# Side-chain requirements for an antibody Fv against ribonuclease VapC

The site considered here on the bacterial ribonuclease VapC posed a problem of mixed chemistry. Its helices presented aliphatic side chains beside glutamates, while its loops combined charged, polar and aromatic groups with exposed backbone. A binder had to cover the nonpolar surface while compensating polar groups for the water it displaced.

The target sequence was: MIIDTSALIAVLTGEEGSEALVEAIVAERGGIPAPAMVEFVRVASNQRFGLRAEAEDMLAKFERRGCATLAFTHDHARIANEAEPLYGSGNGNGGPLNLLDLMVYAVARERGEPLLCTGKDFAVTDIALHKASRPW

The starting antibody Fv was: VH: EVQLVESGAEVKKPGSSVKVSCKASGGTFSGYFISWVRQAPGQGLEWMGRILPSRGVTRYAQKFQGRVTITADESTSTAYMELSSLRSEDTAVYYCARIDIGYDDDPKEYWGQGTTVTVSS VL: QSALTQPASVSGSLGQSVTISCTGTSSDVEDLVNPSWYQQHPGKAPNLMIYDNKRQSGVSNRFSGSKSGNTASLTISGLQAEDEADYYCSSYLGEGKKVFGGGTKLTVL

All structures were modeled, so every effect on binding should be read as a prediction, not a measurement. Each trial was compared with the parent sequence, the best design up to that point. Antibody residues carry the prefix VH or VL, and unprefixed residues belong to VapC. Numbering is sequential along each chain.

## CDR-H2 and CDR-H3 around L12 and R48

Trial 1 combined VH R55→F with VH G102→Y and was strongly disfavored by the calculation. In the parent sequence, VH R55 lay against L12 and hydrogen-bonded to its backbone, while VH G102 only grazed R48. Phenylalanine cannot donate such a bond, which may have contributed. However, the variant could not be placed reliably on the target, so its contacts were unknown and neither mutation could be singled out.

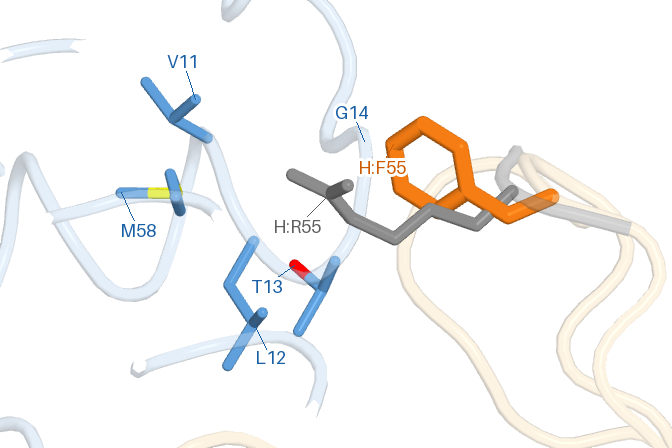
VH R55→F near V11, L12, T13 and G14, with the old side chain in gray, the new one in orange and target residues in blue. In every panel, a dashed line is a polar contact in that particular model; the text counts only contacts that most of the models share.

In trial 2, VH I101→A was predicted to be beneficial and was carried forward. The isoleucine had rested on R48 and F49, whereas the alanine met T13. New hydrogen bonds joined the backbone of VH G31 to that of T13, and the backbone of VH D100 to R48. Removing a bulky, branched side chain may have let the loops settle into better hydrogen-bonding positions.

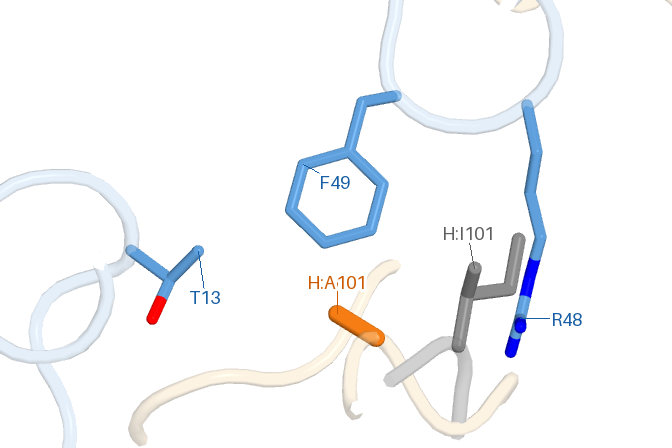
VH I101→A with target residues T13, R48 and F49.

## The acidic surfaces at E54 and E15–E16

Computed binding went down sharply in trial 3, which paired VH V57→K with VL E95→D. The lysine kept the valine's contact with E54 and added a salt bridge, while either acid at VL position 95 merely brushed Q47 and G50. Elsewhere, VH R55 gained a hydrogen bond to the V11 backbone, but VH F33 separated from L51 and VH L52 from T13. The lost packing may have outweighed the polar gains, although the mutations were not tested separately.

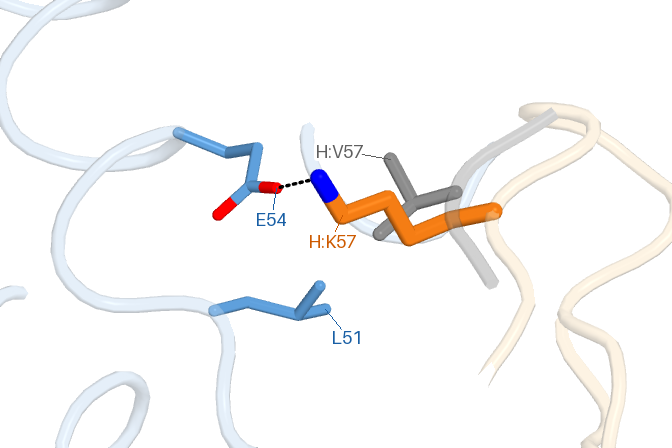
VH V57→K beside target residues L51 and E54.

Trial 4, VH S30→N, was predicted to be neutral, and the parent sequence stood. Serine and asparagine alike made only glancing contact with G14, E15 and E16. Exchanging these small polar groups in CDR-H1 apparently offered the target nothing new.

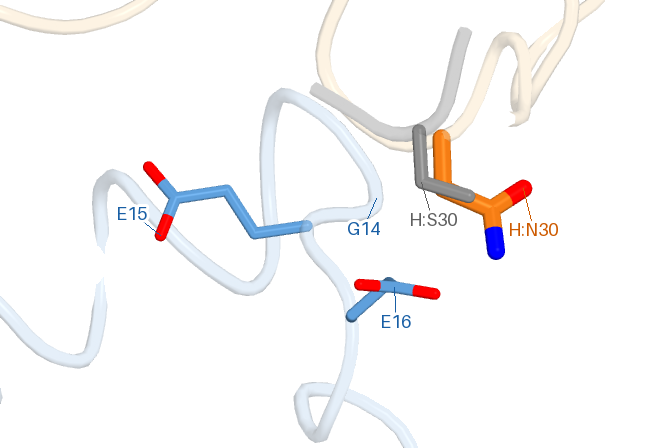
VH S30→N beside target residues G14, E15 and E16.

## The heavy-chain loops around R48, T118 and E39

The calculation favored trial 5, VH Y32→K with VH P107→Y, and both mutations entered the parent sequence. VH position 32 had no persistent target contact before or after. VH Y107, however, lay against R48, which the proline had scarcely reached, and aromatic rings are good partners for the flat, cationic end of arginine.

The surrounding contacts also rearranged. VH A101 now touched R48 and F49 and hydrogen-bonded to R48 through its backbone, while VH R50, VH D100 and VL Y51 lost their hydrogen bonds to R48. The new tyrosine offered the more direct explanation, but an indirect contribution from VH K32 remained possible.

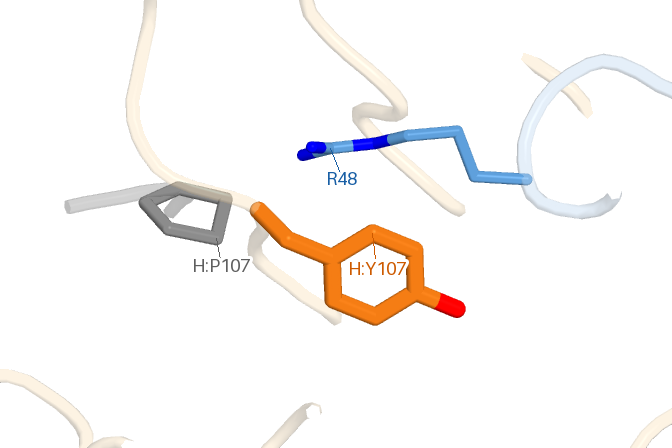
VH P107→Y with target residue R48.

Trial 6 introduced VH S30→T, VH G102→F and VH D104→H, and computed binding went up, so all three were retained. The threonine packed against E15 and E16, perhaps helped by its extra methyl group. VH F102 hydrogen-bonded to R48 through its backbone, where glycine had only skimmed R48 and F49.

VH D104 had lacked a stable partner, but the histidine rested on T118 and G119 and hydrogen-bonded to the backbone and side chain of T118. Imidazole suits such a loop because it combines a flat face with polar nitrogens. Together, these gains appeared to outweigh the loss of the backbone bond between VH G31 and T13.

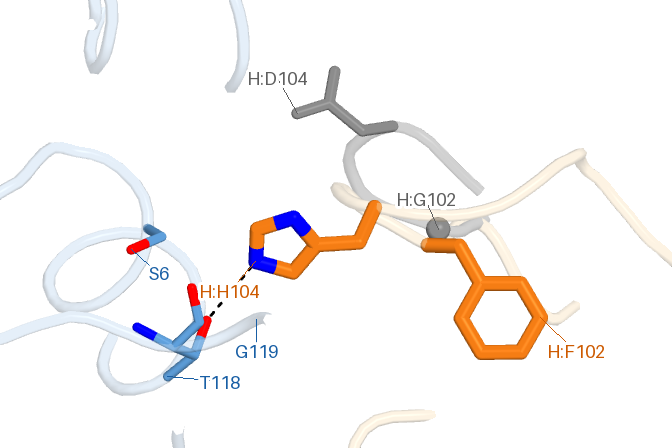
VH D104→H and VH G102→F, shown with target residues S6, T118 and G119.

Trial 7, comprising VH L52→I, VH Y103→E and VL E95→D, was predicted to be highly deleterious. VH Y103 had nestled among T5, S6, I9 and V43 and hydrogen-bonded to E39, whereas glutamate made no lasting contact. A carboxylate was probably ill suited to a partly nonpolar patch that already held an acid.

The other mutations may have shared the cost. VH I52 contacted L51 instead of T13, and VL D95 lacked the bond that the VL E95 backbone had by then formed with Q47. New packing of VH F102 against T13 and F49 did not compensate.

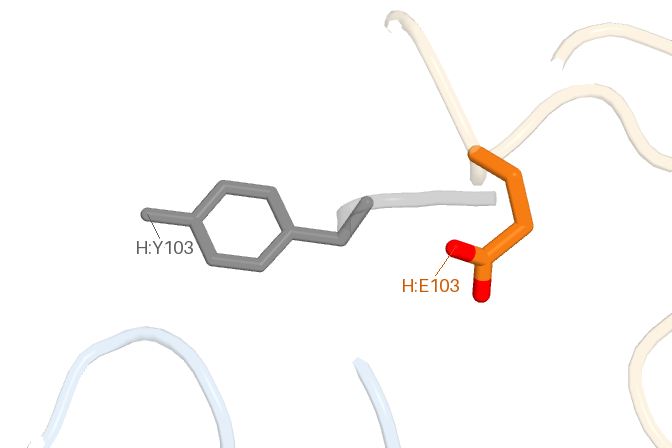
VH Y103→E, with the old binder overlaid on the new pose and no target residue near enough to draw.

## CDR-L3 at Q47 and the heavy-chain contacts

In trial 8, VL K97→E was disfavored by the calculation. The lysine had been in marginal contact with Q47, and the glutamate found no steady partner. The backbone bond from VH A101 to R48 also disappeared. The charge reversal may have acted indirectly, since the local contacts did not explain the result.

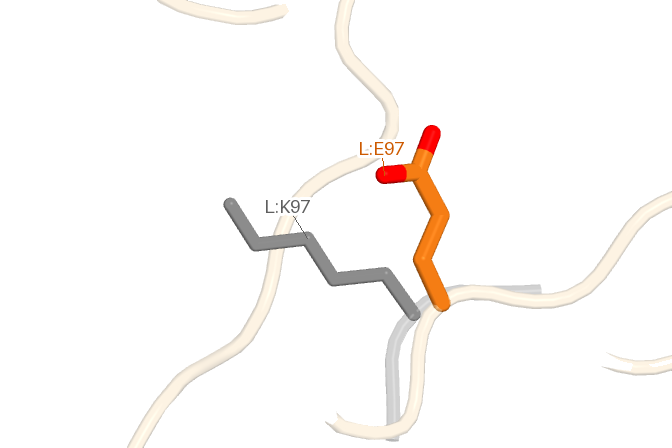
VL K97→E, with no target residue near enough to draw.

With VH L52→F and VH Y103→W in trial 9, computed binding fell steeply. Tryptophan preserved the tyrosine's contacts with I9 and V43 but lost those with T5 and S6, along with the hydrogen bond to E39. VH F52 reached L51 as well as T13, while VH F33 lost L51, VH T30 lost E16, and VH G31 lost its backbone bond to G14. Despite some new hydrogen bonds from CDR-H2, one or both larger rings probably disturbed the fit.

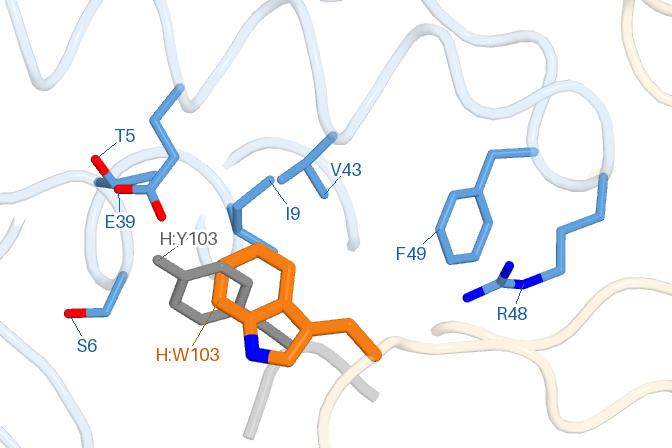
VH Y103→W among target residues T5, S6, I9, E39 and V43.

Trial 10, VL Y92→D, was predicted to be deleterious. Aspartate still contacted Q47, as tyrosine had, but the backbone bonds from VL G96 to Q47 and from VH A101 to R48 were lost, as was the packing of VH L52 against T13. The ring may therefore have supported the geometry of the wider interface.

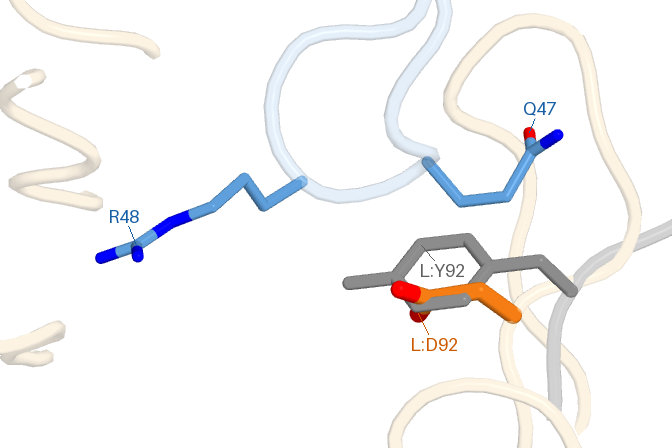
VL Y92→D with target residues Q47 and R48.

Computed binding went down with VH H104→Q in trial 11. The histidine's packing and hydrogen bonds at T118 and G119 gave way to fleeting contact with S6, T118, G119 and D121, and VH A101 parted from F49. Because glutamine can also form hydrogen bonds, this single mutation suggested that the shape of the ring mattered as well as its polarity.

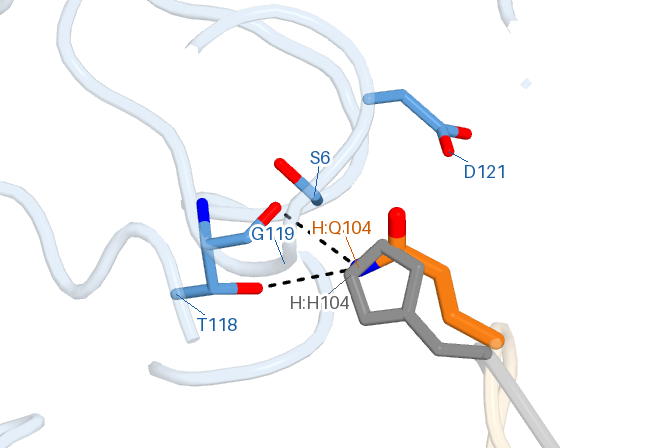
VH H104→Q with target residues S6, T118, G119 and D121.

The calculation disfavored VL G96→K in trial 12. The glycine backbone had hydrogen-bonded to Q47, whereas the lysine leaned on G50. VH R50 regained its bond to the R48 backbone, but VH A101 lost its own bond to R48 and VH L52 left T13. Glycine may have permitted a loop conformation less accessible to lysine.

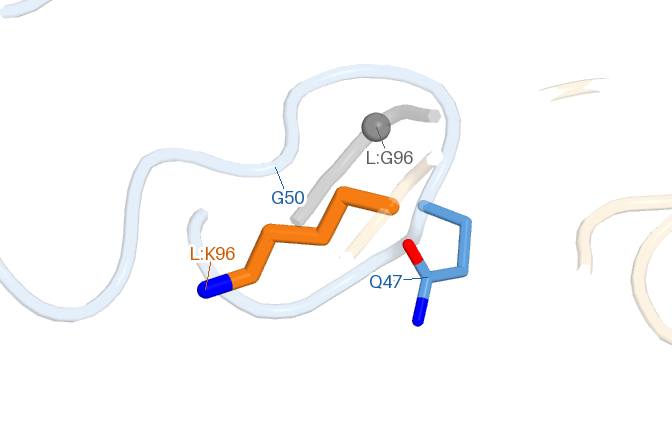
VL G96→K near target residues Q47 and G50.

Trial 13, VH D105→E, left computed binding essentially unchanged and was not adopted. The aspartate had only grazed R48, and the glutamate made no sustained contact. Keeping the charge at a peripheral position presumably changed little.

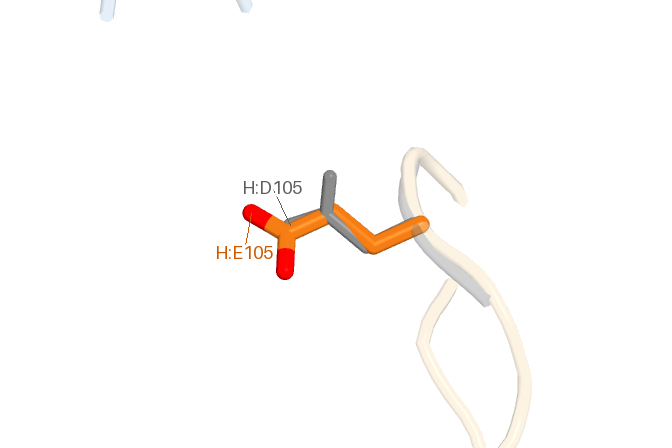
VH D105→E, with no target residue close enough to show.

Trial 14 joined VH S54→Q to VL Y92→L and was predicted to be strongly deleterious. The glutamine kept the serine's contact with G14, and the leucine touched R48 in addition to Q47. Meanwhile, R48 lost its packing with VH Y107 and its bond to the VH A101 backbone. Leucine may have drawn the arginine away from CDR-H3, although a cost from VH Q54 could not be excluded.

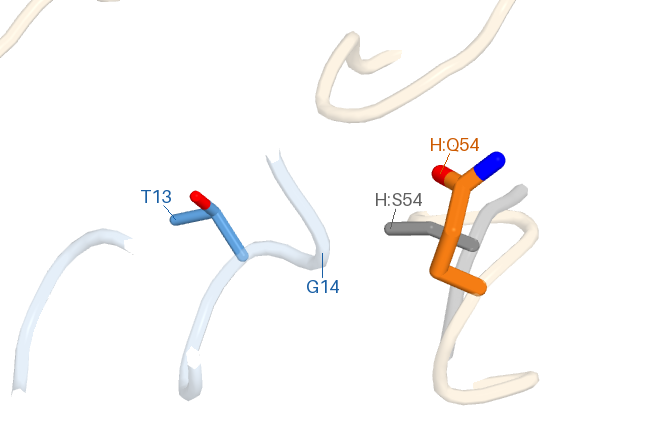
VH S54→Q beside target residues T13 and G14.

## The interface as a whole

The best design was that of trial 6, which the calculation strongly favored over the start. It carried VH S30→T, VH Y32→K, VH I101→A, VH G102→F, VH D104→H and VH P107→Y, with VL unchanged.

Its sequence was: VH: EVQLVESGAEVKKPGSSVKVSCKASGGTFTGKFISWVRQAPGQGLEWMGRILPSRGVTRYAQKFQGRVTITADESTSTAYMELSSLRSEDTAVYYCARIDAFYHDDYKEYWGQGTTVTVSS VL: QSALTQPASVSGSLGQSVTISCTGTSSDVEDLVNPSWYQQHPGKAPNLMIYDNKRQSGVSNRFSGSKSGNTASLTISGLQAEDEADYYCSSYLGEGKKVFGGGTKLTVL

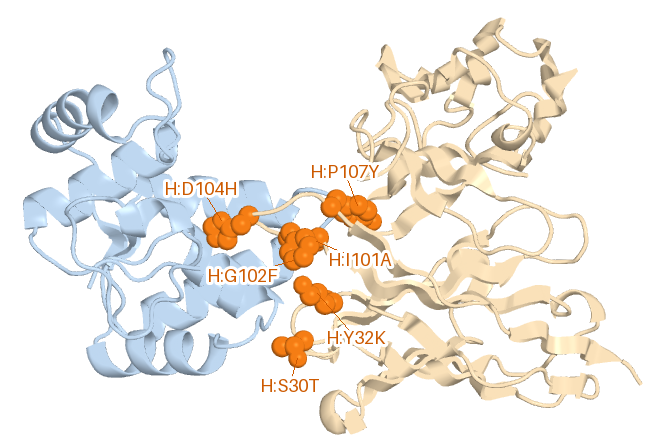
The final complex, with VapC in pale blue, the Fv in pale orange and the side chains that differ from the start as orange spheres.

In this confidently modeled interface, CDR-H3 linked the target's helices and loops. There the predictions favored a small residue, VH A101, against R48 and F49; a phenol, VH Y103, to cover I9 and V43 while bonding to E39; and a polar ring, VH H104, at T118. The aromatic VH F102 and VH Y107 beside R48, and VH T30 against E15 and E16, were favored only in combination with other mutations. At Q47, the predictions supported keeping the ring of VL Y92, the flexibility of VL G96 and the nearby VL K97. VH F33 supplied further packing, and VH R50, VH R55 and VH R59 bonded to the target backbone, though none was tested alone.

The predictions argued against acids at VL positions 92 and 97 and, less directly, against an acid or a larger ring at VH position 103. Every trial that altered CDR-H2 was also strongly disfavored, though each included another mutation. Overall, they favored preserving the close fit and backbone hydrogen bonds around Q47, R48 and F49 over adding a contact at their expense.